The binder covered a patch of 2-amino-4-hydroxy-6-hydroxymethyldihydropteridine pyrophosphokinase from Weeksellaceae, where an exposed strand and its adjoining loops lay beside a helix, presenting hydrophobic side chains among polar groups. All effects on binding, like the structures, were computed rather than measured and may be mistaken.

Target: MSKATLILGSNLGDKIININVAISHIKINIGLILKKTIIHKTIPEGFISTNNFVNLGLIVETHLSPFSLLKEVKHIEEKMGRVYDYESEDRYQDRIIDIDIVYFNNLNFKSNLLIVPHQMHVKSRKFSTKILYELQ

Starting 70-residue minibinder: MVDVQKLTLKEFYNFLIKQGQEELAKQGEKKFGDSKEAFLKALDKAIQGDADEEEEKLVDYFEKFIESKQ

Predicted structure:
Amino acid sequence: MSKATLILGSNLGDKIININVAISHIKINIGLILKKTIIHKTIPEGFISTNNFVNLGLIVETHLSPFSLLKEVKHIEEKMGRVYDYESEDRYQDRIIDIDIVYFNNLNFKSNLLIVPHQMHVKSRKFSTKILYELQ
Amino acid sequence: MVDVQKLTLKEFYNFLIKQGQEELAKQGEKKFGDSKEAFLKALDKAIQGDADEEEEKLVDYFEKFIESKQ
């Protein structure tokens, strides 16, 4: 059994429903939720955006490898995003759901698709620092 | 912290031999040599479902190799 830290985000549609639907998929396809933060409402930094984010952190217990975990996270995002997110150009940042892998056990790994620990959440984003502290 | 970036493909090929996978180790060595960059591209391809059968098998054993270091 491995432990993974996930940060979920939504800035499109019914954001709280999207988070809860993603949590349901995680319970079914990834594993047991050991810890869950409160829901955080955040304003996007650095750009003019009309959509606020809702974010939530999880610690999950899983039998998945870090690579199988990434595949499953991408499947959940695609399933939820394919319903609402097509016709967007590369300039759009709005997502029904984002699921980021922040930590996987004590692993340090980097490829083009998988980076753990997640650099932006660990080093740069203020809301992530609050979430990660809350999960401690 | 298990730092996979410090592991070498030479160590991985030796792990494969210890697992009784000498032919797979020869195939991996021929295809990637010591190029971690080339191997990580194959790993990313496997994640996306785009890897060939040999690459899939190598990636499966690479997961076991990482697990053996934990």

The binder's N-terminal residues formed backbone hydrogen bonds with target Asn106 and Asn108. Its third helix lay across target Phe67, Leu70, Phe109 and Leu113, and its fourth met Ser65 and Phe67. Each variant was compared with the parent, the best design up to that point.

## L43I

Binder Leu43, in helix 3, rested against target Phe67 and Phe109. With isoleucine, predicted binding was much stronger, and this variant became the parent. Ile43 kept both partners, while binder Leu40 gained target Ser111 and binder Val59 reached target Phe67, although some N-terminal contacts lapsed. Branching nearer the backbone may have seated the helices better against the aromatic rings.

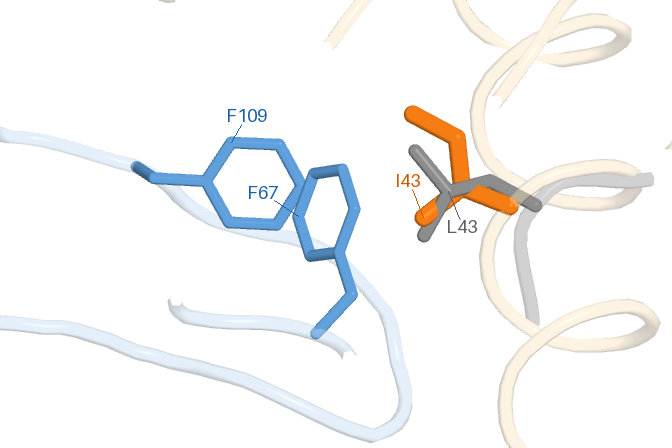
L43I beside target Phe67 and Phe109, with the old side chain gray, the new one orange and target residues blue. Only one of the repeated predictions is pictured each time, with dashes for its possible hydrogen bonds; only those that persist from model to model count as bonds in the text.

## D3W

Binder Asp3, in the N-terminal loop, hydrogen-bonded to target Asn108. The tryptophan variant underperformed in silico and was dropped. Trp3 still lay against Asn108 but made no hydrogen bond, so a bulky ring was probably a poor partner for this small amide.

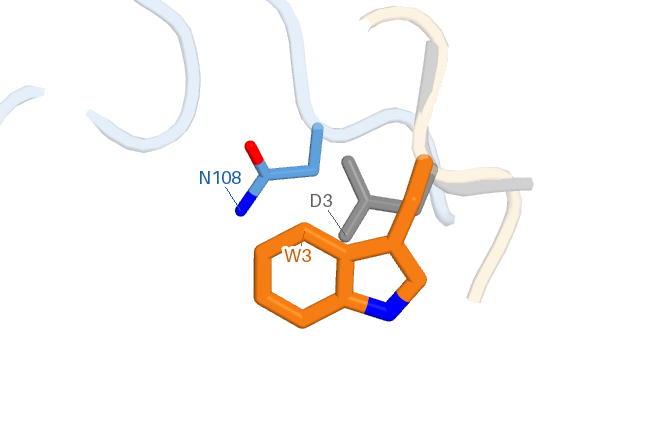
D3W next to target Asn108.

## V59L

Binder Val59, in helix 4, touched target Phe67. Lengthening it to leucine was predicted to be severely damaging, and valine stayed. Leu59 still met Phe67, but binder Ile43 lost target Phe109. Despite new contacts elsewhere, the extra bulk may have disturbed the central packing.

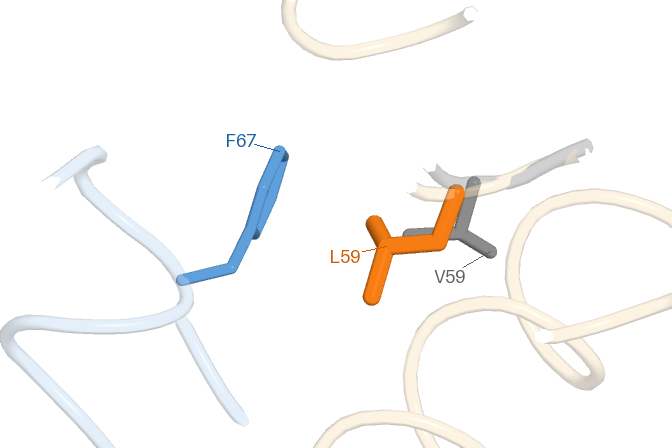
V59L with target Phe67.

## M1T

Binder Met1 only grazed target Asn106 in this parent. Threonine was predicted to be tolerated, without a gain, and was not kept. Thr1 sat more closely against Asn106, but such a contact at the chain's end apparently mattered little.

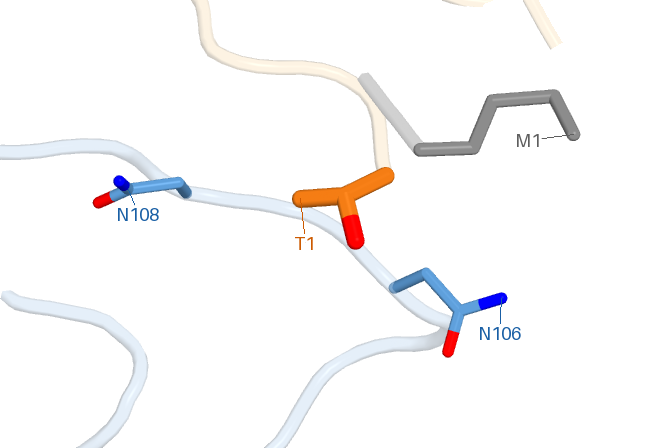
M1T near target Asn106 and Asn108.

## M1E+I43F

Binder Met1 brushed target Asn106, and binder Ile43 lay against target Phe67 and Phe109. The pair was predicted to bind far worse and was discarded. No reliable bound arrangement emerged. A third ring could have crowded the two phenylalanines, but the new N-terminal charge could also have contributed.

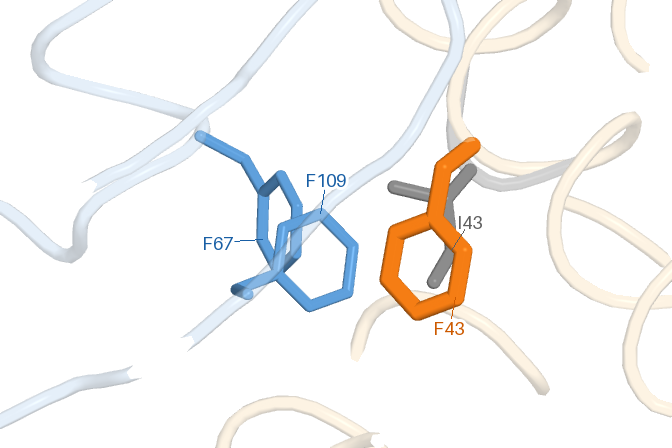
I43F with target Phe67 and Phe109.

## I66V

Binder Ile66, in helix 4, lightly touched target Phe67 and Leu107. The modelled interaction got weaker with valine, so isoleucine remained. Val66 retained only the faint Leu107 contact, suggesting that the missing methyl group had helped reach Phe67.

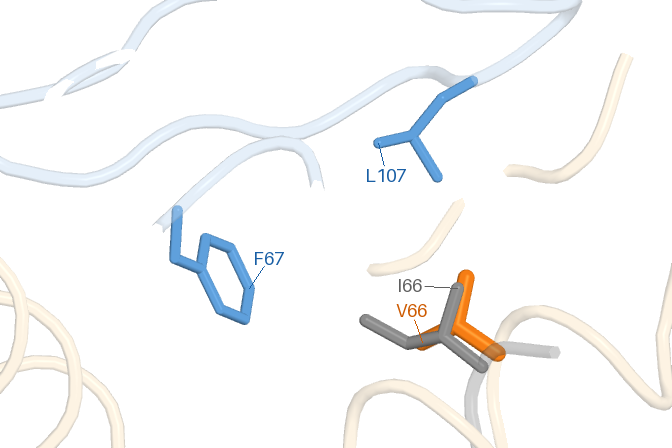
I66V beside target Phe67 and Leu107.

## D44V+K64A

Binder Asp44, in helix 3, hydrogen-bonded to target Ser111 and the backbone of Asn112 and Leu113, whereas binder Lys64 had no lasting target contact. Predicted binding was much weaker, and neither mutation was kept. The binder could not be placed with confidence. Valine cannot make those side-chain hydrogen bonds, a plausible cause, though this pair did not separate the two mutations.

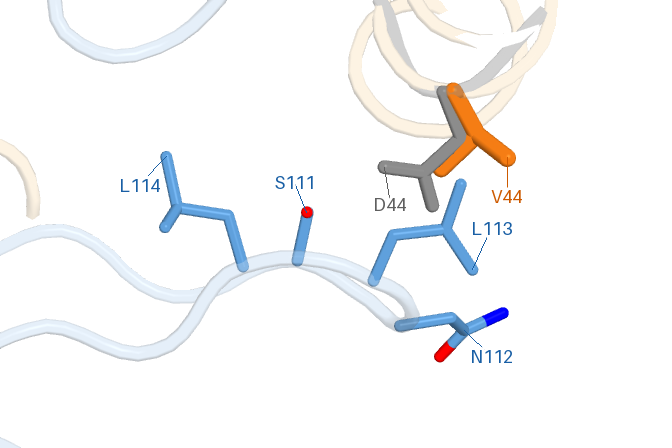
D44V, laid onto the parent's pose, beside target Ser111, Asn112, Leu113 and Leu114.

## L7I+Q48L

Binder Leu7, in a loop, had no steady target partner, while binder Gln48, in helix 3, leaned on target Leu113. This variant outperformed the parent in silico and replaced it. Ile7 still had no regular contact, and Leu48 stayed against Leu113. Pairing two leucines plausibly buried more nonpolar surface, but Ile7 might have helped through the binder's fold.

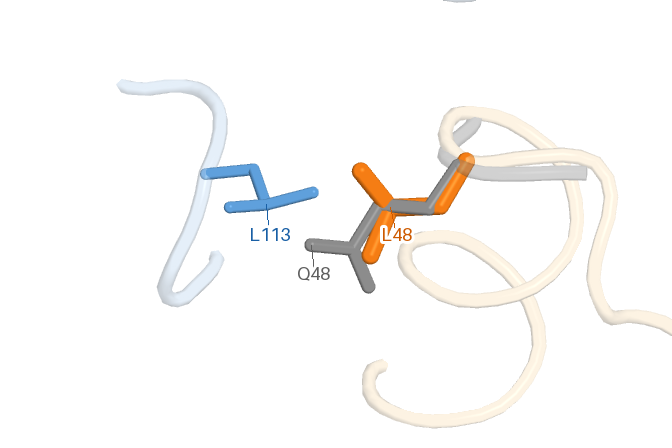
Q48L against target Leu113.

## D44A

Binder Asp44 hydrogen-bonded to target Ser111 and the Asn112 backbone, and rested on Leu113. Alanine was predicted to be highly damaging and was rejected. No dependable pose was found. This single mutation suggested that the carboxylate anchored helix 3 to the target loop, which would also account for the earlier valine result.

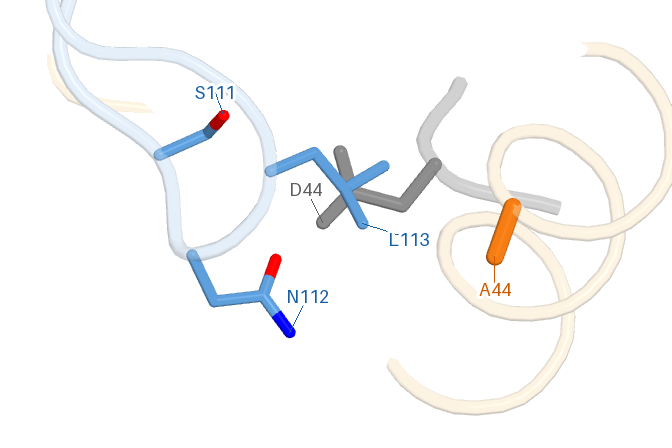
D44A with target Ser111, Asn112 and Leu113.

## L48Y+E63Q

Binder Leu48 contacted target Leu113; binder Glu63, in helix 4, hydrogen-bonded to target Ser65 and touched Phe67. Together the mutations made the modelled interaction far weaker, and the parent stood. The pose was uncertain, leaving no contacts to explain the loss. Tyrosine may have been too bulky beside Leu113, but neither mutation was tested alone.

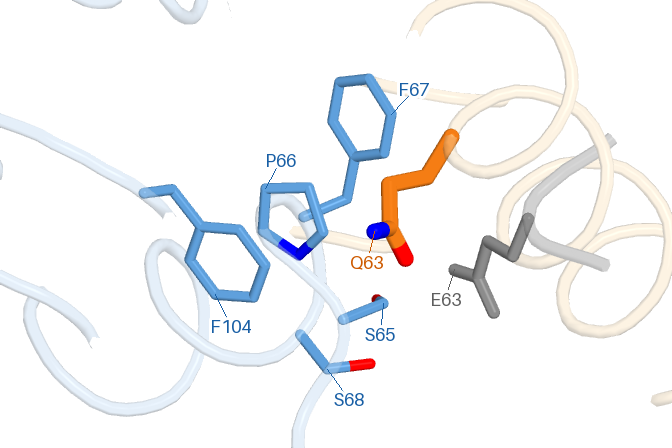
E63Q near target Ser65, Phe67 and Ser68.

## Q5M

Binder Gln5, in the N-terminal loop, skimmed target Asn108 and Lys110. With methionine, predicted binding was essentially unchanged, so glutamine stayed. Met5 settled against target Phe109 and Lys110, while binder Ile47 lost target Lys71; the gain and loss may have cancelled.

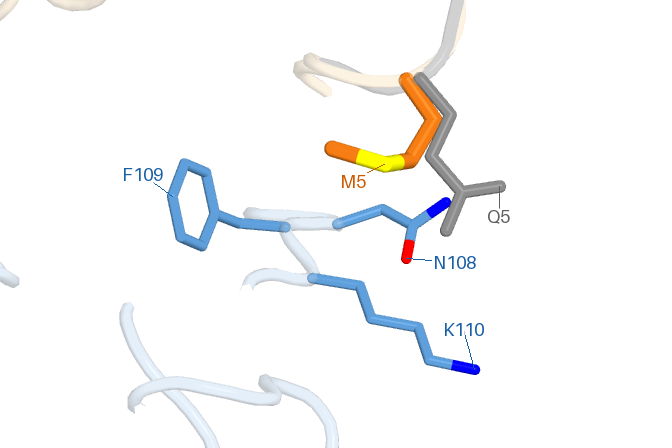
Q5M alongside target Asn108, Phe109 and Lys110.

## I66Q

Binder Ile66 made light contact with target Phe67 and Leu107. The glutamine variant underperformed badly in silico and was set aside. Gln66 grazed both residues and target Phe109, and binder Ile47 lost target Lys71. An amide was probably ill suited to these hydrophobic surroundings.

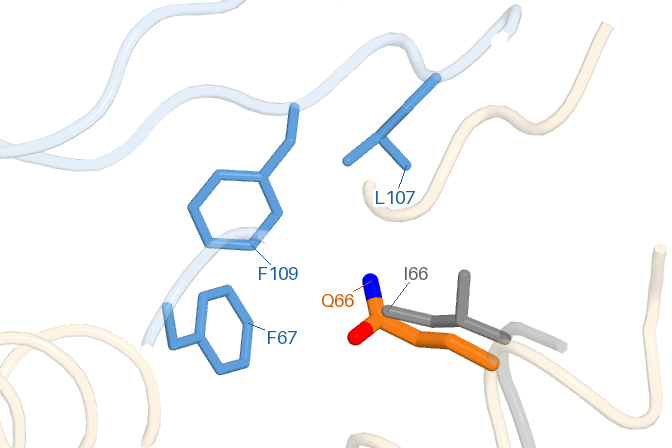
I66Q among target Phe67, Leu107 and Phe109.

## Q5N+E37Q

Binder Gln5 brushed target Asn108 and Lys110, and binder Glu37, in helix 3, had no persistent target contact. The variant was predicted to bind worse and was not carried forward. Asn5 gained a hydrogen bond to the target Lys110 backbone, while Gln37 still lacked a partner. These contacts did not explain the decline.

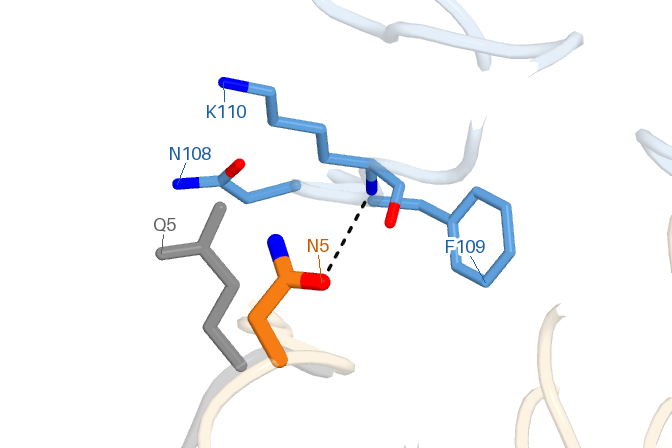
Q5N near target Asn108, Phe109 and Lys110.

## V4K+I66F

Binder Val4 paired its backbone with target Asn108 and its side chain with Phe109; binder Ile66 lightly met target Phe67 and Leu107. Predicted binding fell sharply, and both mutations were dropped. No trustworthy complex was obtained. A charge beside Phe109, an oversized ring at position 66, or both could have been responsible.

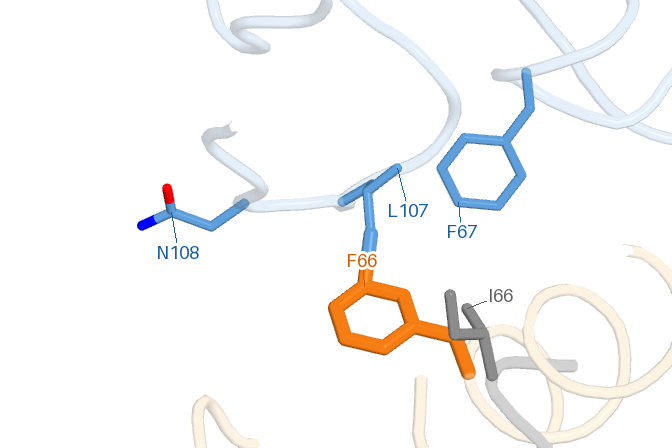
I66F with target Phe67, Leu107 and Asn108.

## E63G

Binder Glu63 hydrogen-bonded to target Ser65 and lay against Phe67. Glycine was predicted to be advantageous, and the variant became the parent. Gly63 hardly touched either residue, but binder Ile66 closed on target Phe67, and binder Ile47 and Leu48 reached target Lys74, as contacts with target Ser111 and Lys71 elsewhere were lost. Removing the side chain may have let the helices settle closer, outweighing the hydrogen bond.

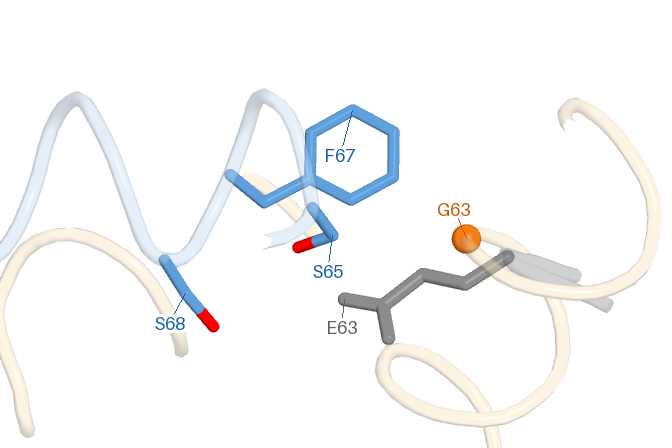
E63G beside target Ser65, Phe67 and Ser68.

## M1L

In this parent, binder Met1 lay along target Asn106, Leu107 and Asn108. Leucine left the modelled interaction about as strong and was not adopted. Leu1 kept only Asn106, again suggesting that this terminal side chain contributed little.

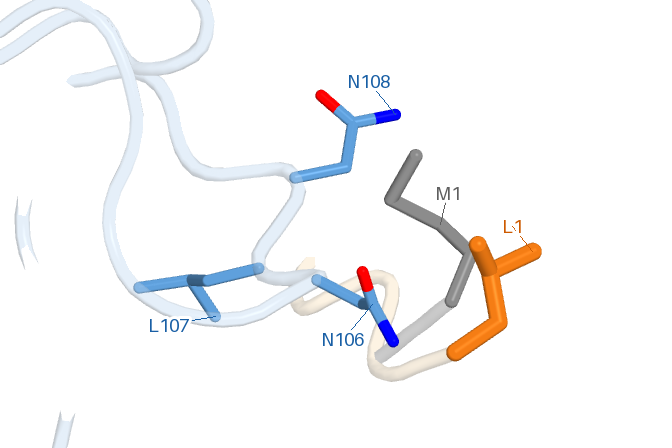
M1L with target Asn106, Leu107 and Asn108.

## E67D

Binder Glu67, in helix 4, grazed target Met1 and Ser2. Aspartate was predicted to be tolerated but no better, and glutamate remained. Asp67 brushed target Ser2 and Asn105, so one faint peripheral contact seemed simply to replace another.

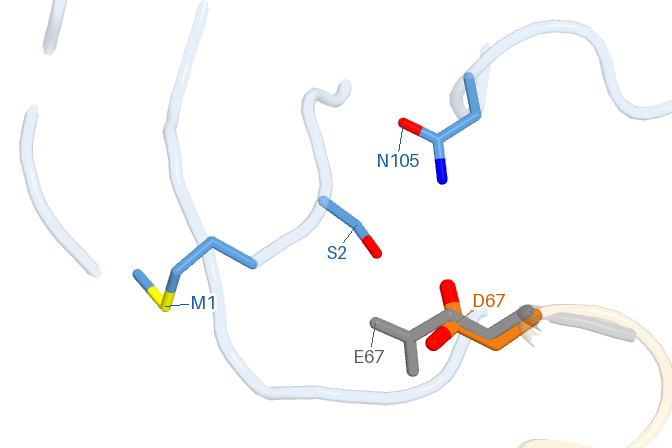
E67D near target Met1, Ser2 and Asn105.

## L40I

Binder Leu40, in helix 3, rested on target Phe109. The isoleucine variant performed on a par with the parent in silico and was not retained. Ile40 kept Phe109 and added target Ser111, while binder Leu48 lost target Lys74. Either isomer apparently covered the ring adequately.

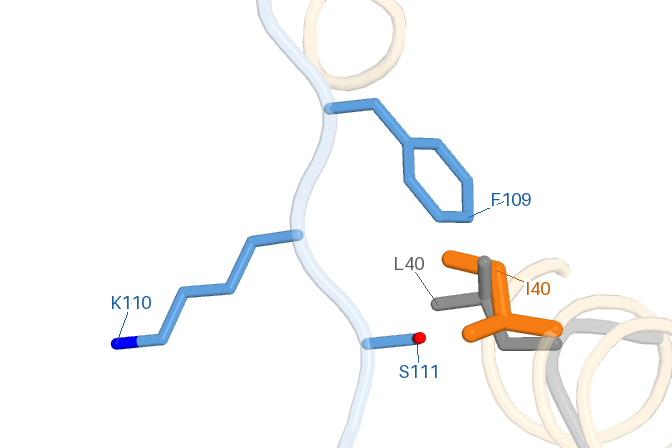
L40I with target Phe109, Lys110 and Ser111.

## What the predictions favored

The best design carried L7I+L43I+Q48L+E63G. It was predicted to bind far better than the starting design, with a confidently modelled interface.

Final binder: MVDVQKITLKEFYNFLIKQGQEELAKQGEKKFGDSKEAFLKAIDKAILGDADEEEEKLVDYFGKFIESKQ

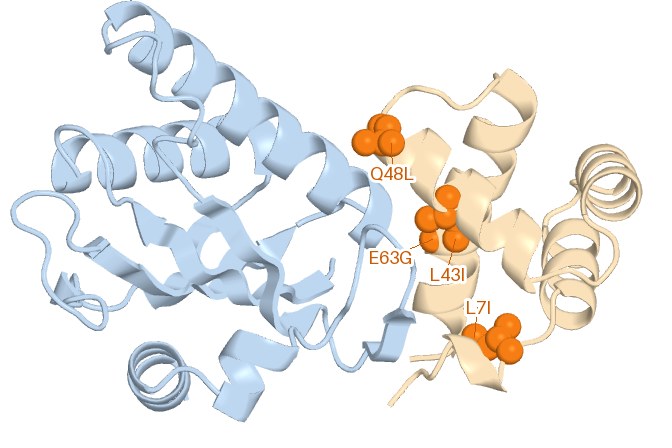
The whole final complex, with the target pale blue, the binder pale orange and side chains differing from the start as orange spheres.

The predictions favored closely fitted aliphatic side chains around target Phe67 and Phe109: isoleucine at binder positions 43 and 66, valine at 59, and leucine or isoleucine at 40. Binder Ile47 and Phe62, never varied, completed this cluster. Leu48 suited target Leu113, although its benefit was seen only together with L7I. Glycine at binder position 63 was preferred to glutamate despite the lost hydrogen bond.

The modelled polar anchors were binder Asp44, bonded to the target Ser111–Asn112 loop, and the backbone of binder Val2 and Val4, paired with target Asn106 and Asn108. Binder positions 1, 5 and 67 tolerated the single substitutions tried. The predictions argued against removing the Asp44 carboxylate, enlarging Val59, shortening Ile66 or making it polar, and placing tryptophan at position 3. Aromatic residues at 43, 48 and 66 also appeared in variants with much weaker predicted binding, though always alongside a second mutation.